# Side-chain changes in a minibinder against a bacterial winged helix-turn-helix transcriptional regulator

Target sequence: MDGSETDEDPRRTLAAVERSMIQLRRNMARRTLGRQVARESGQAVDLSLAGVVDAIDEGPEREGQEITVGLVADRMGVDPSRASRLVAAAIEAGYARRVASQVDGRRIQLELTPAGHDMVTASHRHRQDLYERLMRGWSEQDRGTFALLLNRFTDAMAEFRREQR

Starting 71-residue minibinder: SDEELAAEAKELRRNFRAQERALQKEYRRLKRQIAKAGGAEAKALKAQAVQVLVSYIVALHFYRIGRFFLQ

Computed backbone of the complex, before any changes:
């Protein structure tokens, strides 16, 4: 045992965090995805209706924000005319519905139907099953500590982003 | 490095688009089968189609996380 090395060394701990974040980044890149870009074609309409359901489920970013076609377009990264078609497809499929805005009755906001809620609930369970597998063999204490520390880290990231404005 | 981050971002997008294409193909196949089926067969195929839509939402979840790390 080398007495010059300790778990409390701030520089060694930061290097471990950095290495772990690089590994996470690479695993995410290999496993799943590039940036989402707008697709032009009727082929994307069928499957992409699920993206509408997910966008509505994300909910308001601030109190009182209504879920409009425009907000869905922003969240999906598509132009408004394409978002309008995808929203219509999600409504036709029975996963979303239009409701009158409480701020301006001429404007339309979006809500999920019970079938839409079931779909997003299933997606949440599927993701949680994945996290369960990744933490297989962890003690309940370690899982709780990880959740707490991850939440603290993400709160700090959110604060950092606000300060860059 | 900026070159490494750009390559990882391109790989992330490529992998998502490949997964999206695969799910879209499966979804269209199921829709064609549903149009020809009746009764219990149609119900089972519709449940499978919903599972494809759920898989797409899950794929989007990990895509958005990956984008976050590459910003």
């Amino acid at each position: 045992m080398d007495g010059s090395e300790t778990d409390e060394d701030p520089r060694r701990t930061l290097a471990a965090v950095e290495r772990s974040m690089i590994q996470l980044r690479r695993n995410m890149a290999r496993r799943t995805l590039g940036r989402q870009v707008a697709r032009e074609s009727g082929q994307a309409v069928d499957l992409s209706l699920a993206g509408v359901v997910d966008a509505i489920d994300e909910g308001p970013e601030r109190e009182g924000q209504e879920i409009t076609v425009g907000l869905v377009a922003d969240r999906m990264g598509v132009d408004p005319s394409r978002a309008s078609r995808l929203v219509a497809a999600a409504i036709e499929a029975g996963y979303a519905r239009r409701v009158a805005s409480q701020v301006d009755g001429r404007r339309i906001q979006l809500e999920l139907t019970p079938a839409g809620h079931d779909m997003v609930t299933a997606s949440h369970r599927h993701r949680q099953d994945l996290y369960e597998r990744l933490m297989r063999g962890w003690s309940e204490q370690d899982r709780g500590t990880f959740a707490l520390l991850l939440n603290r880290f993400t709160d700090a990231m959110a604060e950092f982003r606000r300060e860059q404005r | 490095s900026d070159e490494e981050l750009a390559a990882e971002a391109k790989e992330l997008r490529r992998n998502f688009r490949a997964q999206e294409r695969a799910l879209q193909k499966e979804y269209r196949r199921l829709k064609r089968q549903i149009a020809k089926a009746g009764g219990a067969e149609a119900k089972a195929l519709k449940a499978q189609a919903v599972q494809v839509l759920v898989s797409y939402i899950v794929a989007l979840h990990f895509y958005r996380i990956g984008r976050f790390f590459l910003q």

All structures and binding effects described here were computed, and none was measured.

## Round 1: A18E, K31L, L70Y

Together, A18E, K31L and L70Y seemed to help predicted binding and were carried forward. In the binder's first helix, E18 reached target R35 and V37, whereas alanine had made no lasting contact. L31, like the lysine, only grazed target D46, and Y70 in the second helix kept the leucine's contact with target R25. No single change could be credited.

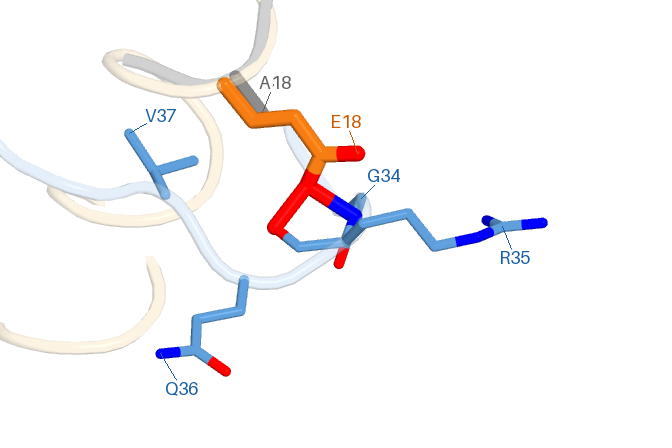
A18E beside target R35 and V37, with the old side chain gray, the new one orange and target residues blue. Throughout, dashed lines are the polar contacts of just the one model drawn; the text follows the consensus of the predictions, so the two can differ.

## Round 2: E18Y, H61K, F62I

With E18Y, H61K and F62I, affinity was expected to fall sharply, and no reliable complex emerged. In the second helix, H61 had hydrogen-bonded to target R127 and Y131, while F62 lay against target M28, R127, L130 and Y131. Losing both rings may have emptied this patch, although E18's contacts were also at stake.

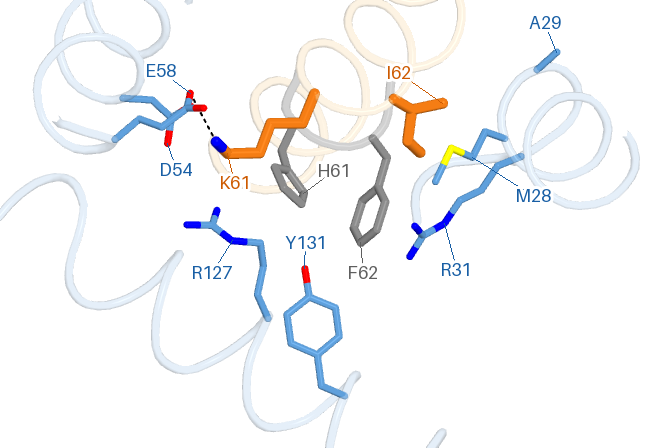
F62I and H61K near target M28, R127 and Y131.

## Round 3: L23I, L53H, R64I

The complex bearing L23I, L53H and R64I was predicted to be far looser than with the best design so far, and its geometry was uncertain. L23 had only brushed target L47, while L53 rested on target L47, A50, Y95 and M119. Isoleucine could not reproduce R64's salt bridge to target D54 or its hydrogen bond to the target R75 backbone, a possible cause.

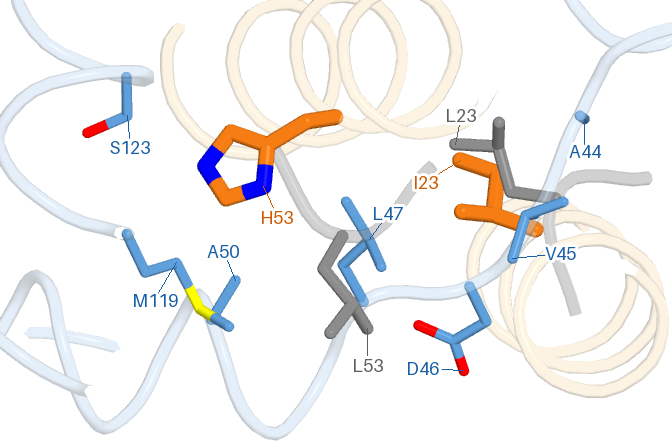
L53H and L23I near target L47, A50 and M119.

## Round 4: L23I, Y27I, I65T

Compared with the best design so far, the binder carrying L23I, Y27I and I65T showed a large loss of predicted affinity and could not be placed reliably. Y27 had covered target D46 and L47, and I65 had touched target M28. Smaller, polar threonine may have suited that methionine poorly, but the effects were not separated.

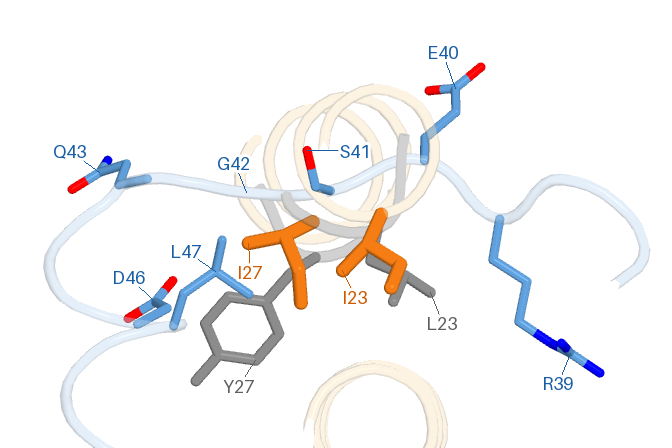
Y27I and L23I near target D46 and L47.

## Round 5: E8R, R21V, F68Q

E8R, R21V and F68Q seemed to hurt modelled binding. E8 had formed salt bridges with target R25 and R26, whereas R8 put positive charge near R26. Q68 gave up phenylalanine's packing against target M157 and only skimmed target R161. V21 lost contacts that were already faint, so charge repulsion and the missing ring were likelier explanations.

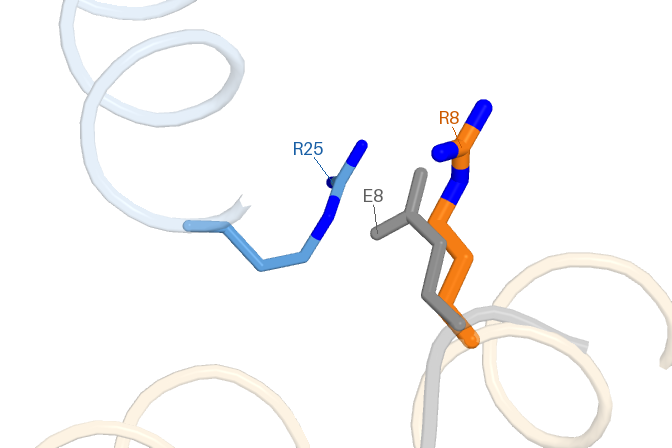
E8R beside target R25, with the old binder laid onto the new pose.

## Round 6: V54A

With V54A, affinity was expected to increase, and the change was kept. Alanine touched the same target residues as valine: M119, A122 and S123. Nearby, binder V50 gained contact with target Y95 and M119, and binder L53 with target L49, although binder H61 lost its hydrogen bond to target Y131. The smaller side chain probably let the second helix settle closer.

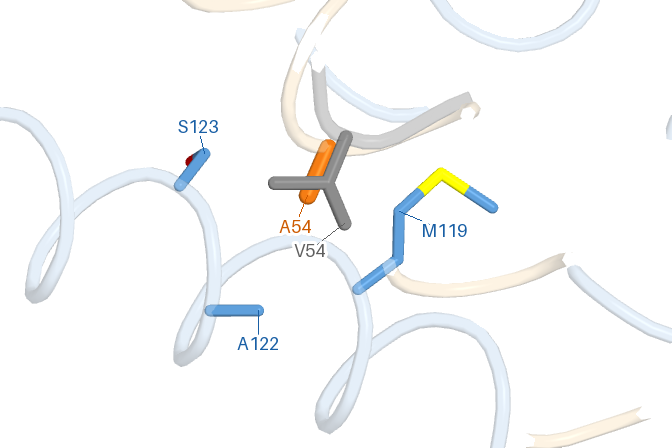
V54A against target M119, A122 and S123.

## Round 7: R21I, R64A, F69E

The complex bearing R21I, R64A and F69E was computed to be much looser than with the best design so far, with no dependable arrangement. R21 had been marginal, but R64A removed the salt bridge to target D54. F69E put a charge where a ring had met target M21, L24 and R25, a largely nonpolar contact. Either could have been responsible.

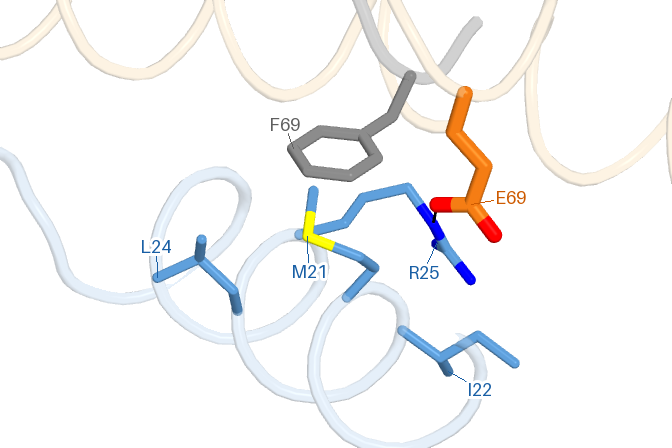
F69E near target M21, L24 and R25.

## Round 8: Y27N, L53H, L60I

Relative to the best design so far, the binder carrying Y27N, L53H and L60I gained predicted affinity, and all three were retained. The binder shifted on the target. N27 kept tyrosine's contact with target L47 and added hydrogen bonds to the target backbone at V45 and L47. H53 left the leucine's site by target Y95 and M119, lying against target V45, L47 and H126 and hydrogen-bonding to H126. Position 60 stayed peripheral.

These new hydrogen bonds may have favored the shift. L53H had also appeared in round 3, so its effect evidently depended on the surrounding changes.

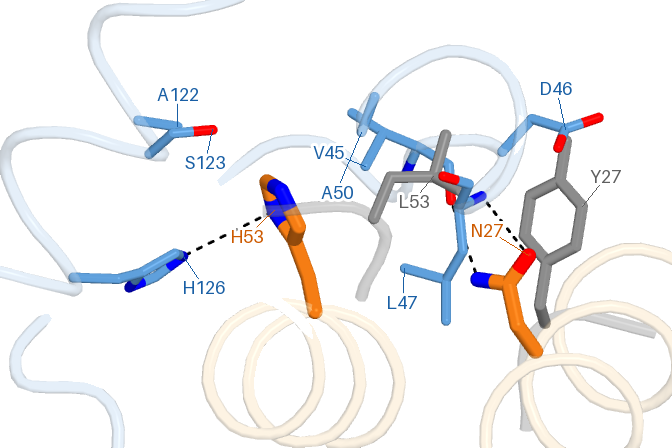
L53H and Y27N near target V45, L47 and H126.

## Round 9: R67K

R67K seemed not to matter for predicted binding and was not kept. Late in the second helix, arginine had touched target D74 while sitting near the like-charged target R75. Lysine formed a salt bridge with D74 and a hydrogen bond to its backbone. The contacts did not explain why this brought no gain.

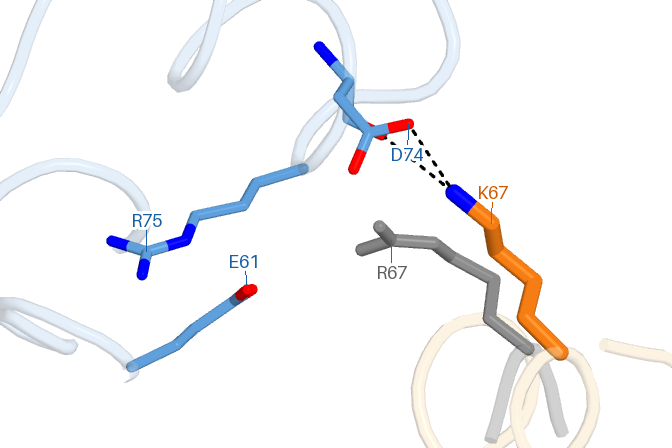
R67K beside target D74 and R75.

## Round 10: Q24M

With Q24M, affinity was expected to stay about the same, and glutamine remained. Both side chains lay against target L47 and S48, suggesting that this first-helix position needed reach more than a polar tip.

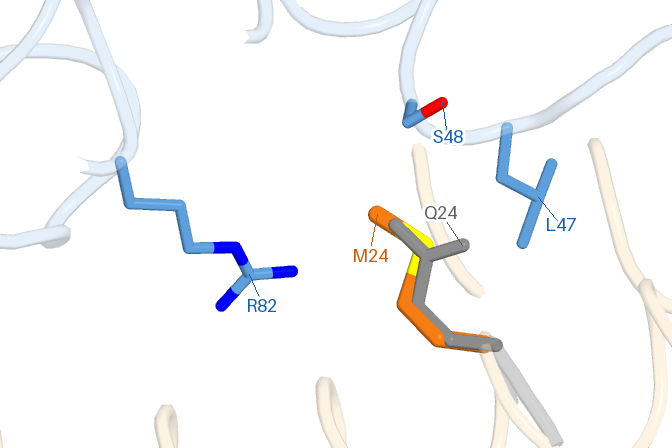
Q24M beside target L47 and S48.

## Round 11: Y56E, R67H, Y70S

The complex bearing Y56E, R67H and Y70S was predicted to be far looser than with the best design so far, and no placement was trustworthy. Y56 had covered target L47 and G51, R67 had met target D74, and Y70 had leaned on target R25. Removing both aromatic rings plausibly cost packing, and histidine is shorter than arginine and mostly uncharged.

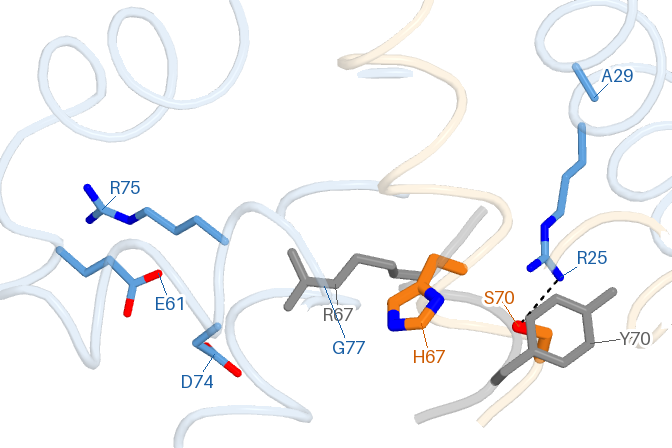
R67H and Y70S near target R25, D74 and R75.

## Round 12: E20Q, L31E, S55T

Against the best design so far, the binder carrying E20Q, L31E and S55T lost predicted affinity. Neutral Q20 gave up the salt bridge to target R82. L31 had nestled against target A44, V45 and D46, whereas E31 only brushed the last two, perhaps repelled by the aspartate. T55 preserved serine's hydrogen bond to the target Q36 backbone, making it the least likely cause.

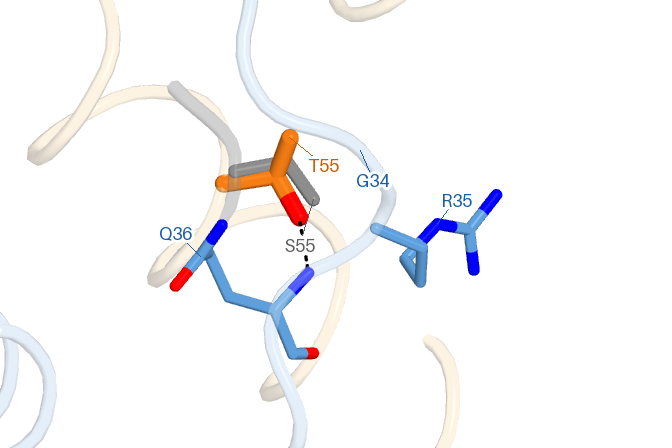
S55T beside target R35 and Q36.

## Round 13: Y70E

Y70E seemed to hurt computed binding. Tyrosine had rested against target R25, but glutamate hardly reached it and formed no salt bridge despite the opposite charge. Binder Q51 and S55 also lost packing with target R35 and Q36. Position 70 apparently needed a broad surface against the arginine, as leucine had also offered.

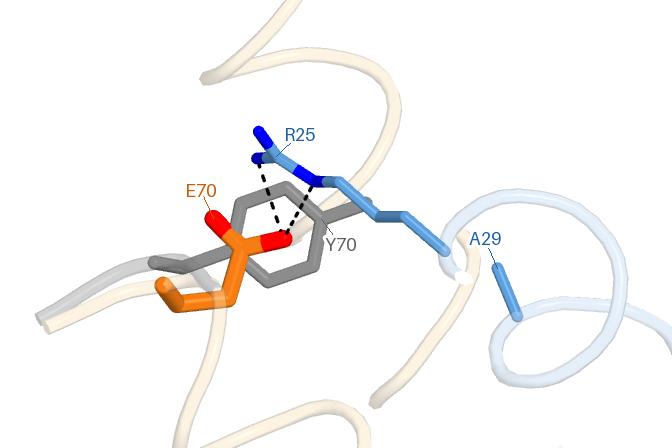
Y70E near target R25 and A29.

## Round 14: E18A, Y56N, R67H

With E18A, Y56N and R67H, affinity was expected to drop steeply, and the binding mode was unresolved. E18 by now formed a salt bridge with target R31, which alanine could not. Asparagine offered target L47 and G51 less surface than tyrosine, and R67's contact with target D74 was again at risk. Any of these may have contributed.

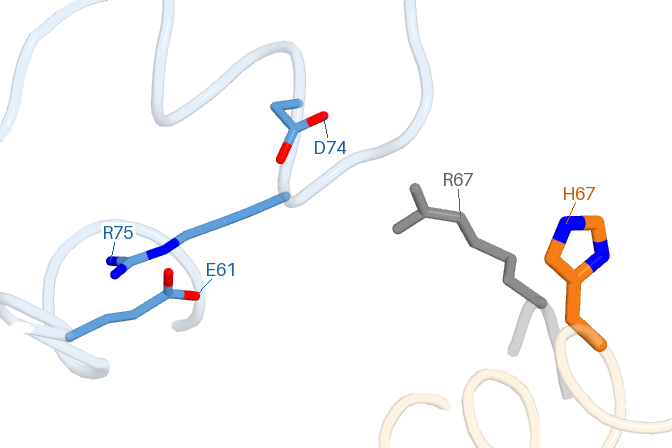
R67H near target D74 and R75.

## Round 15: Y63W, I65F, R67H

The complex bearing Y63W, I65F and R67H was modelled as much looser than with the best design so far, without a credible fit. Y63 had lain on target G77 and I65 on target M28, where larger side chains may have caused crowding. R67H accompanied a large predicted loss whenever it appeared, but was never tested alone.

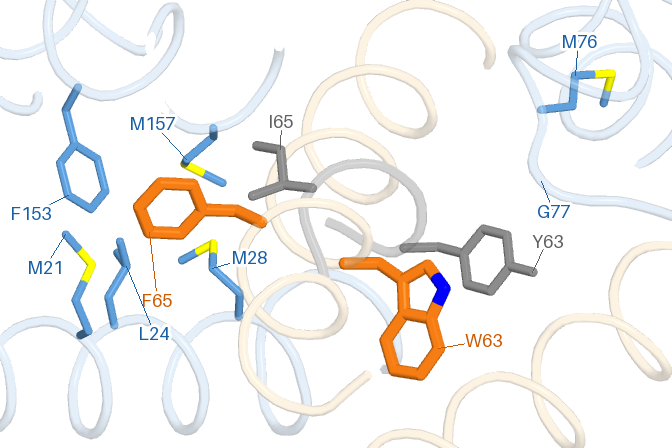
I65F and Y63W near target M28, M76 and G77.

## Round 16: E18L, L31A, Q48Y

Compared with the best design so far, the binder carrying E18L, L31A and Q48Y showed a steep loss of predicted affinity and no well-defined docking. Leucine could not pair with target R31 as E18 had, and alanine offered less surface to the target's A44–D46 loop. Q48 had scarcely met target R35, so tyrosine's role was unclear.

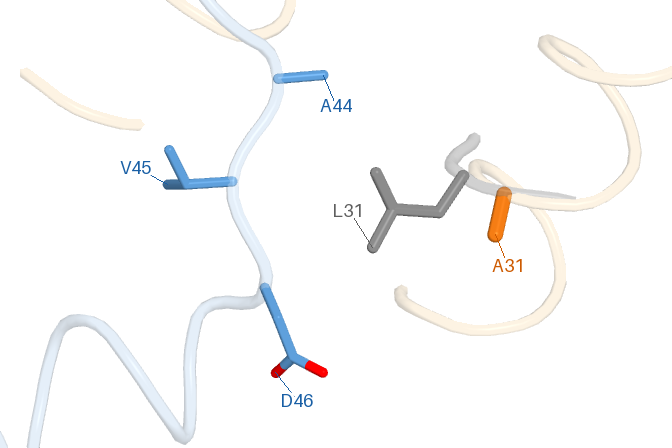
L31A near target A44, V45 and D46, with the variant laid onto the earlier design's pose.

## Round 17: V58Q

V58Q seemed to hurt predicted binding severely, leaving the binder's position uncertain. Valine, in the middle of the second helix, had sat against target Q36 and L130. A longer, polar side chain probably could not fit there or satisfy its hydrogen-bonding groups.

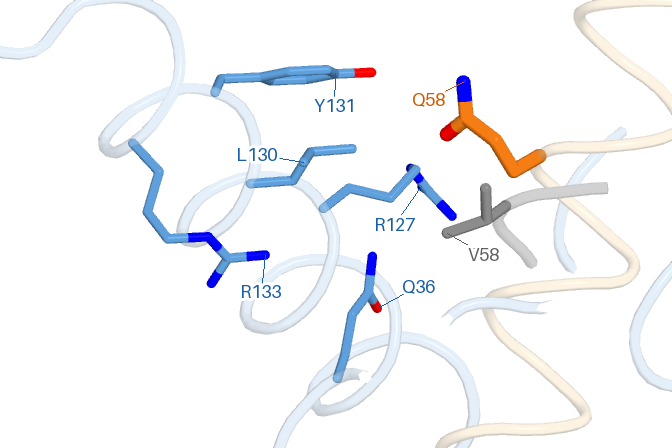
V58Q near target Q36 and L130.

## Final design and target preferences

The best design overall came from round 8 and carried A18E, Y27N, K31L, L53H, V54A, L60I and L70Y. It was predicted to bind far better than the start, with a confidently modelled interface.

Final sequence: SDEELAAEAKELRRNFREQERALQKENRRLLRQIAKAGGAEAKALKAQAVQVHASYIVAIHFYRIGRFFYQ

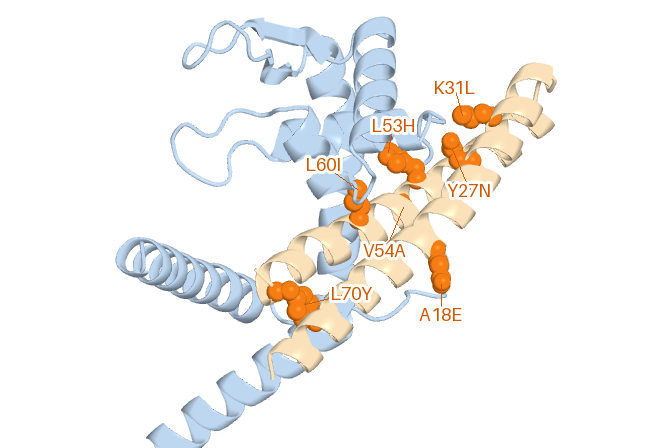
The final complex, with the target pale blue, the binder pale orange and side chains that differ from the start as orange spheres.

Single changes gave the clearest guidance. The predictions favored small alanine at binder position 54, compact nonpolar valine at 58 and tyrosine over glutamate at 70. They tolerated methionine at 24 and lysine at 67.

Grouped changes suggested, less firmly, that the predictions favored acidic binder residues at 8, 18 and 20, facing target R25, R31 and R82, and arginine at 64, facing target D54. They also favored binder N27 and L31 along the target's A44–L47 stretch, with hydrogen bonds from binder H53 and H61 to target H126 and Y131. Binder Y56, F62, I65, F68 and F69 supplied packing against target residues including L47, L130, M28, M157 and M21. The predictions argued against making those packing residues polar, adding positive charge beside the target's arginines at position 8, or removing the salt bridges.